The site on oxygen regulatory protein NreC, from Planctomycetota, posed a mixed chemical problem. Its helices and loops placed greasy side chains close to charged ones, and a binder had to cover that surface without paying too much for stripping water from polar groups. The binder here was a 117-residue nanobody (VHH). Every structure and every effect on binding came from computational prediction, and none was measured.

Target sequence: MAKKTSGRRKILIVDDHPVLRQGIAQLIALENDMTVCGEAADAGEALKVAQETQPDVAIVDISLHDSNGIDLIKDMLIRWPKLPILVLSMHSESFYAERVFRAGAKGYVTKGEPSGKVIEGLRKVLAGEVYVSEKLASKMIGRLMGGGRADASGFSIDRLSDREFQVFELIGQGMQTREIAQKLHLSIKTIDAHRENIKNKLKLDNATELLKTAIHWVQFERGD

Starting nanobody: QLQLVESGGGLVQAGGSMRLSCAASGSSDVIVAGWHRQAPGKQRELVAAIWDKIPYYDDSVKGRFTISRDNTKNTVYLQMNSLKVEDTAVYYCARRVRERGGRKTYWGQGTQVTVSS

Residues are numbered sequentially along each chain, without an antibody numbering scheme. Each mutation was made in the nanobody, on the running best, and judged against that design.

## Mutant 1: Ile54→Leu

Ile54 sat in CDR2 and had no assignable contacts, because the starting nanobody could not be placed reliably on the target. With leucine there, the design ranked about the same, and the start remained the running best.

The mutant had no dependable binding orientation either. Exchanging two similar aliphatic side chains in such an uncertain complex said little about the position.

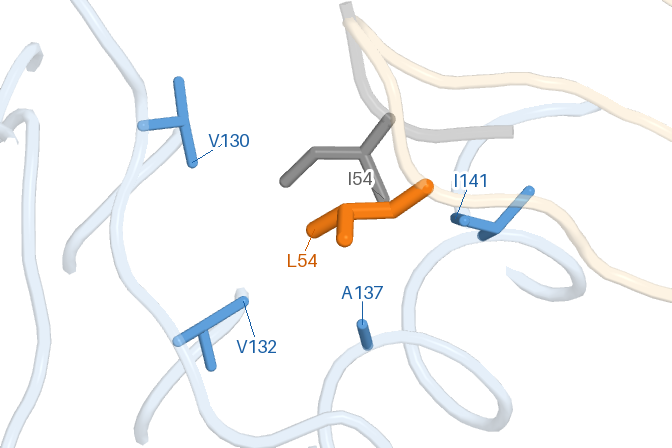
Ile54→Leu near target Val130, Val132, Ala137 and Ile141, with the old side chain in gray, the new one in orange and target residues in blue. These views use one predicted model apiece and draw its polar contacts as dashes; the text goes by what most predictions agree on, which may be fewer bonds.

## Mutant 2: Trp51→Leu

Trp51, also in CDR2, likewise had no contacts that could be trusted. Its replacement by leucine was predicted to strengthen binding, and this mutant became the running best.

The nanobody now adopted a credible pose, with Leu51 resting against target Val130 and Ile141. Leucine suited these aliphatic partners, one from a loop and one from a helix. The indole ring had probably been too bulky to let the surfaces meet, though there was no reliable earlier pose to check this against.

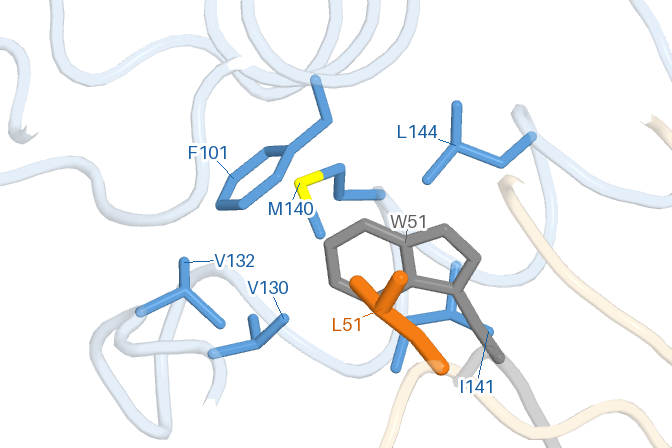
Trp51→Leu among target Phe101, Val130, Val132, Met140, Ile141 and Leu144.

## Mutant 3: Ile54→Gly

In the new running best, Ile54 lay against target Ile141. Removing its side chain was predicted to diminish binding severely, so isoleucine stayed.

The complex again lacked a trustworthy pose. Glycine took away a hydrophobic contact and would also have made CDR2 more flexible, and either effect could have contributed.

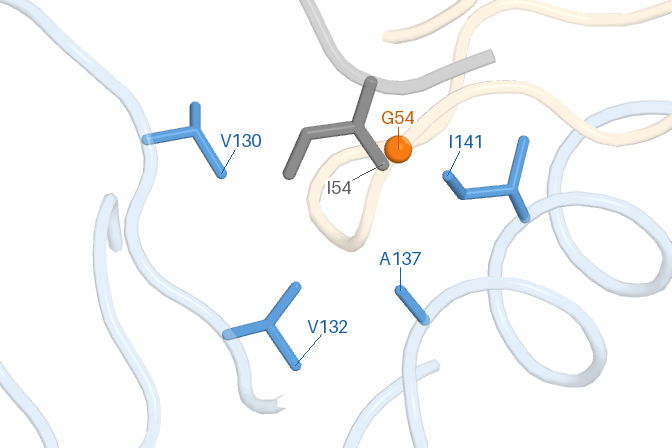
Ile54→Gly, with the mutant laid onto the earlier design's pose beside target Val130, Val132, Ala137 and Ile141.

## Mutant 4: Ala33→Thr

Ala33 in CDR1 only grazed target Met145. Threonine, which added a hydroxyl and a methyl group, was predicted to be harmless but brought no advantage and was not kept.

Thr33 made the same glancing contact. The extra atoms apparently found nothing useful to do at the edge of the methionine.

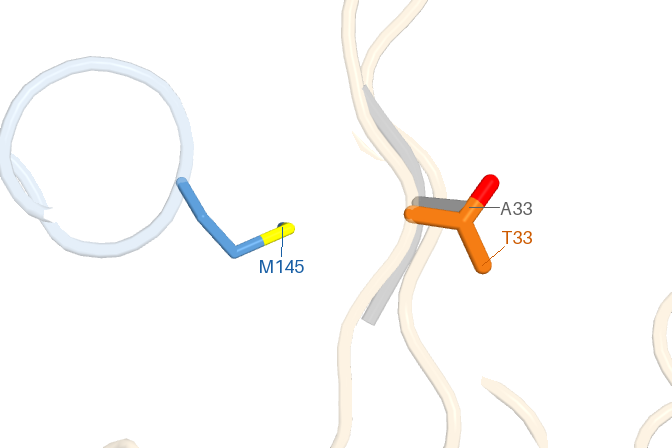
Ala33→Thr beside target Met145.

## Mutant 5: Arg103→Phe

The nanobody's Arg103, in CDR3, leaned on target Arg102, putting two positive charges close together. The phenylalanine mutant outperformed the running best in silico and took its place.

Phe103 still lay against target Arg102, and nanobody Arg96 picked up a contact with target Met145. The likely benefit was relief of charge repulsion while packing was preserved. Aromatic rings can also interact favorably with arginine, but the contact alone did not establish that here.

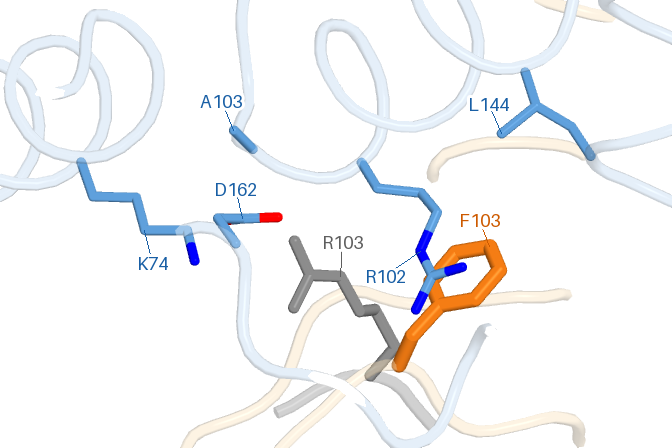
Arg103→Phe with target Lys74, Arg102, Ala103, Leu144 and Asp162.

## Mutant 6: Phe103→Glu

The newly installed Phe103, whose partner was target Arg102, was next changed to glutamate. This was predicted to boost binding, and Glu103 was carried forward.

Glutamate kept the packing and added a salt bridge to target Arg102. Elsewhere in CDR3, Arg96 shifted its packing from target Met145 to Arg102, while Arg98 gained a hydrogen bond to the backbone of target Phe101 and came near the like-charged target Lys106. The progression from positive to neutral to negative at position 103 pointed to charge complementarity, although the neighboring rearrangements may have contributed.

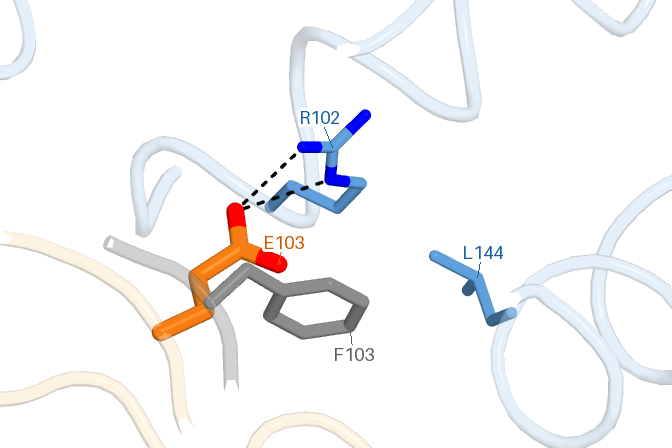
Phe103→Glu beside target Arg102 and Leu144.

## Mutant 7: Arg96→Trp

Arg96 in CDR3 also touched target Arg102, with their like charges close, and it donated a hydrogen bond to the backbone of target Leu144. With tryptophan in its place, the design ranked far worse and was discarded.

Trp96 contacted both target residues but lacked the hydrogen bond. Nanobody Ile31, Leu46 and Ala49 also lost their packing against target Arg102, Gly142 and Met145, respectively. The missing bond and the disturbance from a rigid ring plausibly outweighed any relief of repulsion.

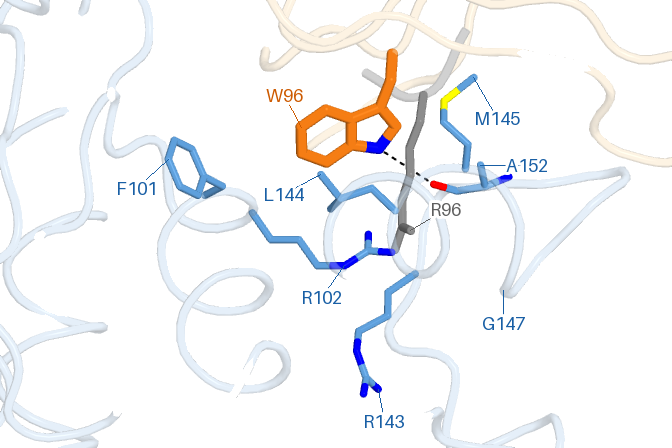
Arg96→Trp with surrounding target residues including Phe101, Arg102, Arg143, Leu144 and Met145.

## Mutant 8: Arg96→Met

Methionine offered a slimmer, flexible, uncharged substitute for Arg96, which still lay beside target Arg102 and bonded to the Leu144 backbone. The mutation was predicted to weaken binding greatly, and arginine was retained.

Met96 touched target Leu144 without the hydrogen bond and no longer packed against Arg102. Nanobody Arg98 lost both its bond to target Phe101 and its proximity to Lys106. New contacts from nanobody Leu46 to target Gly146 and from nanobody Asp52 to target Glu129 did not compensate. Both replacements at position 96 had removed the bond to Leu144, suggesting that it mattered more than the nearby like charge.

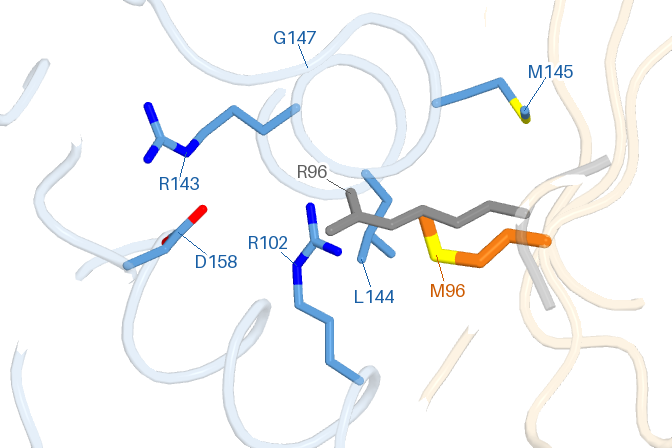
Arg96→Met with surrounding target residues including Arg102, Arg143, Leu144 and Met145.

## Mutant 9: Val30→Thr

Val30 in CDR1 had no persistent contact with the target. Changing it to the similarly shaped but more polar threonine left predicted binding essentially unchanged, and valine stayed.

Thr30 found no steady partner either, as expected for a position outside the working interface.

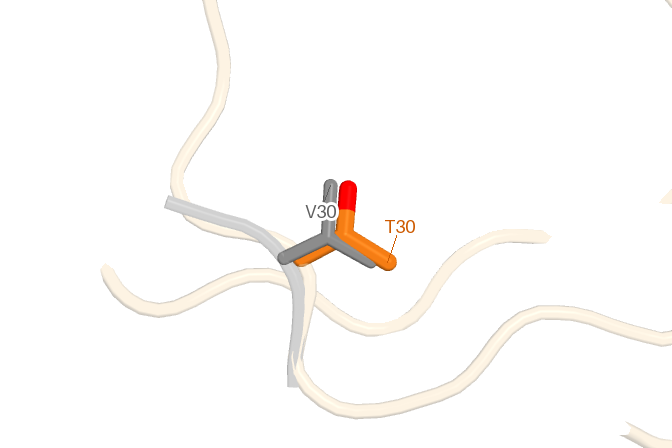
Val30→Thr, with no target residue close enough to be drawn.

## Mutant 10: Ile54→Tyr

Ile54, still in contact with target Ile141, was this time enlarged to tyrosine. The mutant ranked about level with the running best and was not adopted.

Tyr54 hydrogen-bonded to the backbone of target Val130 and Val132 and lay against both, as well as Ala137, but gave up Ile141. One set of interactions seemed to have been traded for another of similar worth. Hydrogen bonds across an interface often replace bonds to water, so adding them need not bring a net gain.

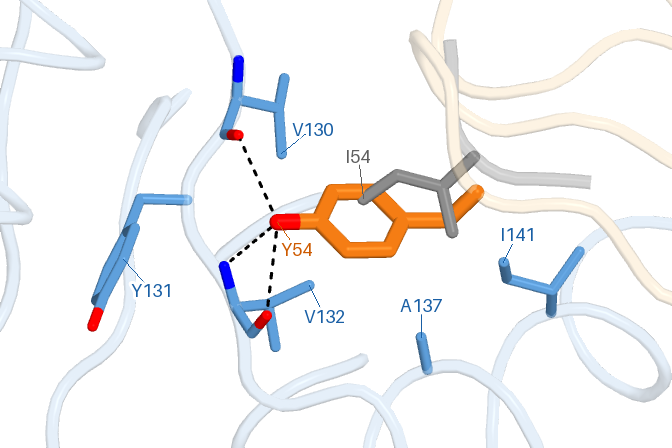
Ile54→Tyr near target Val130, Tyr131, Val132, Ala137 and Ile141.

## Mutant 11: Leu51→Phe

Leu51 was nestled against target Val130 and Ile141. Phenylalanine at this position underperformed in silico, so leucine was kept.

The ring retained both partners and also reached target Phe101, Met140 and Leu144, but the salt bridge between nanobody Lys53 and target Glu129 disappeared. The larger side chain may have nudged CDR2 out of position. Together with the original tryptophan, this suggested that aromatic bulk fitted poorly here, even when it touched more of the target.

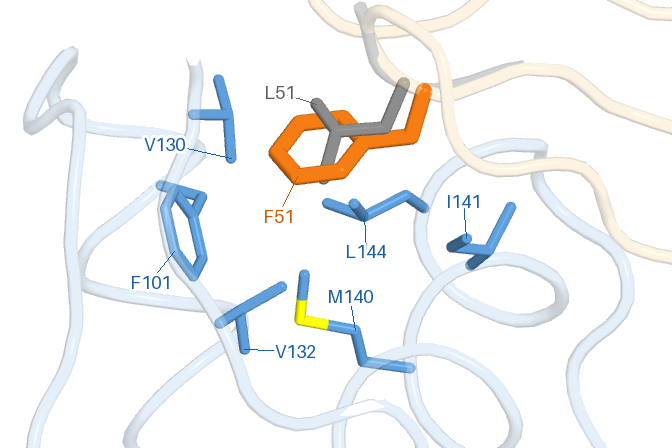
Leu51→Phe among target Phe101, Val130, Val132, Met140, Ile141 and Leu144.

## Mutant 12: Ala33→Ser

Ala33, with its marginal contact to target Met145, was changed to serine. The predicted effect was neutral, and the running best stood.

Ser33 just brushed the methionine, while nanobody Arg98 gained a hydrogen bond to the backbone of target Arg102 without evident benefit. As with threonine, a small polar side chain appeared to be tolerated at this peripheral position.

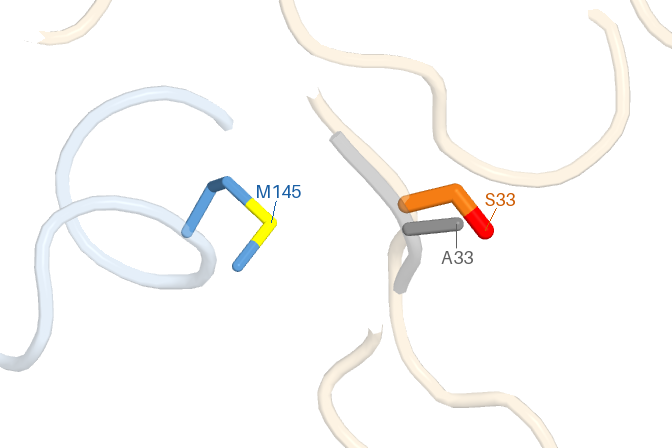
Ala33→Ser beside target Met145.

## Mutant 13: Ala49→Leu

Ala49 in CDR2 sat directly against target Met145, and leucine offered more hydrophobic surface there. The mutation was predicted to be very harmful and was dropped.

No reliable pose remained, so there were no new contacts to explain the result. Most likely the alanine methyl already filled the available space, and leucine held the two surfaces apart.

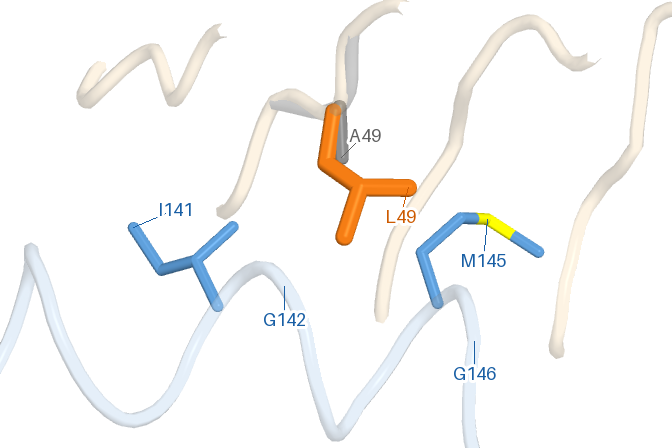
Ala49→Leu, with the mutant laid onto the earlier design's pose beside target Ile141, Gly142, Met145 and Gly146.

## Mutant 14: Asp52→Gly

Asp52 in CDR2 touched target Val130 and hydrogen-bonded to its backbone. Trimming it to glycine made no appreciable difference to the ranking, and aspartate stayed.

Gly52 kept only a faint contact with that valine. The lost bond may have been worth little once desolvation was paid for, but the contacts alone did not explain the tolerance.

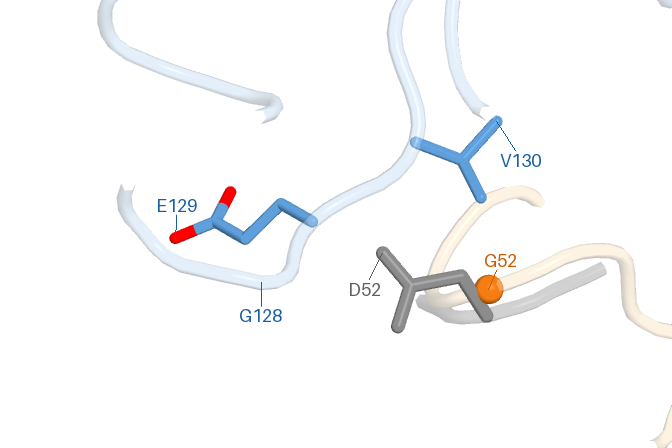
Asp52→Gly beside target Gly128, Glu129 and Val130.

## What the predictions favored

The best design overall was mutant 6, which carried Trp51→Leu and Arg103→Glu, the latter reached through phenylalanine. It ranked far better than the start and had a confidently predicted interface.

Final nanobody: QLQLVESGGGLVQAGGSMRLSCAASGSSDVIVAGWHRQAPGKQRELVAAILDKIPYYDDSVKGRFTISRDNTKNTVYLQMNSLKVEDTAVYYCARRVRERGGEKTYWGQGTQVTVSS

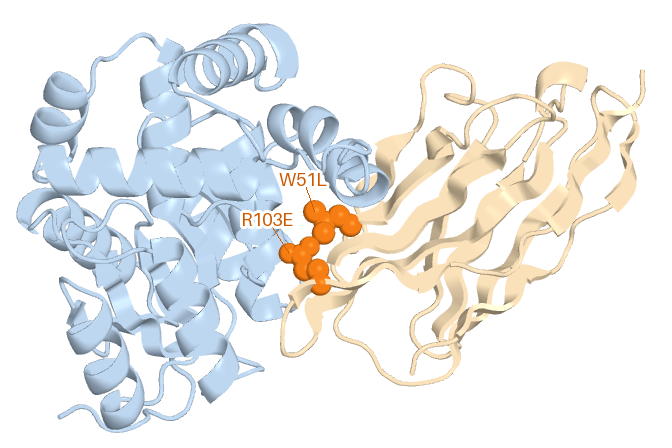
The whole final complex, with the target in pale blue, the nanobody in pale orange and the side chains that differ from the start as orange spheres.

The predictions favored a closely fitted hydrophobic center over target Val130, Ile141 and Met145. On the nanobody, this meant leucine at 51, a small alanine at 49, and a substantial side chain at 54, where isoleucine and tyrosine served about equally. Nanobody Val32, Tyr56, Ala94 and framework Leu46 completed the modelled packing along target Ile141 to Met145, although they were never varied.

Around that center, the predictions favored glutamate at nanobody position 103, facing target Arg102, and arginine at 96, reaching the backbone of target Leu144. The salt bridge from nanobody Lys53 to target Glu129 and the bond from nanobody Arg98 to target Phe101 looked worth preserving, on indirect evidence only. Nanobody positions 30, 33 and 52 tolerated the substitutions tried.

The changes to avoid were aromatic bulk at 51, a large side chain at 49, glycine at 54, positive charge at 103, and hydrophobic replacements for Arg96. At this site, suitable size and charge were better guides to predicted binding than extra contacts.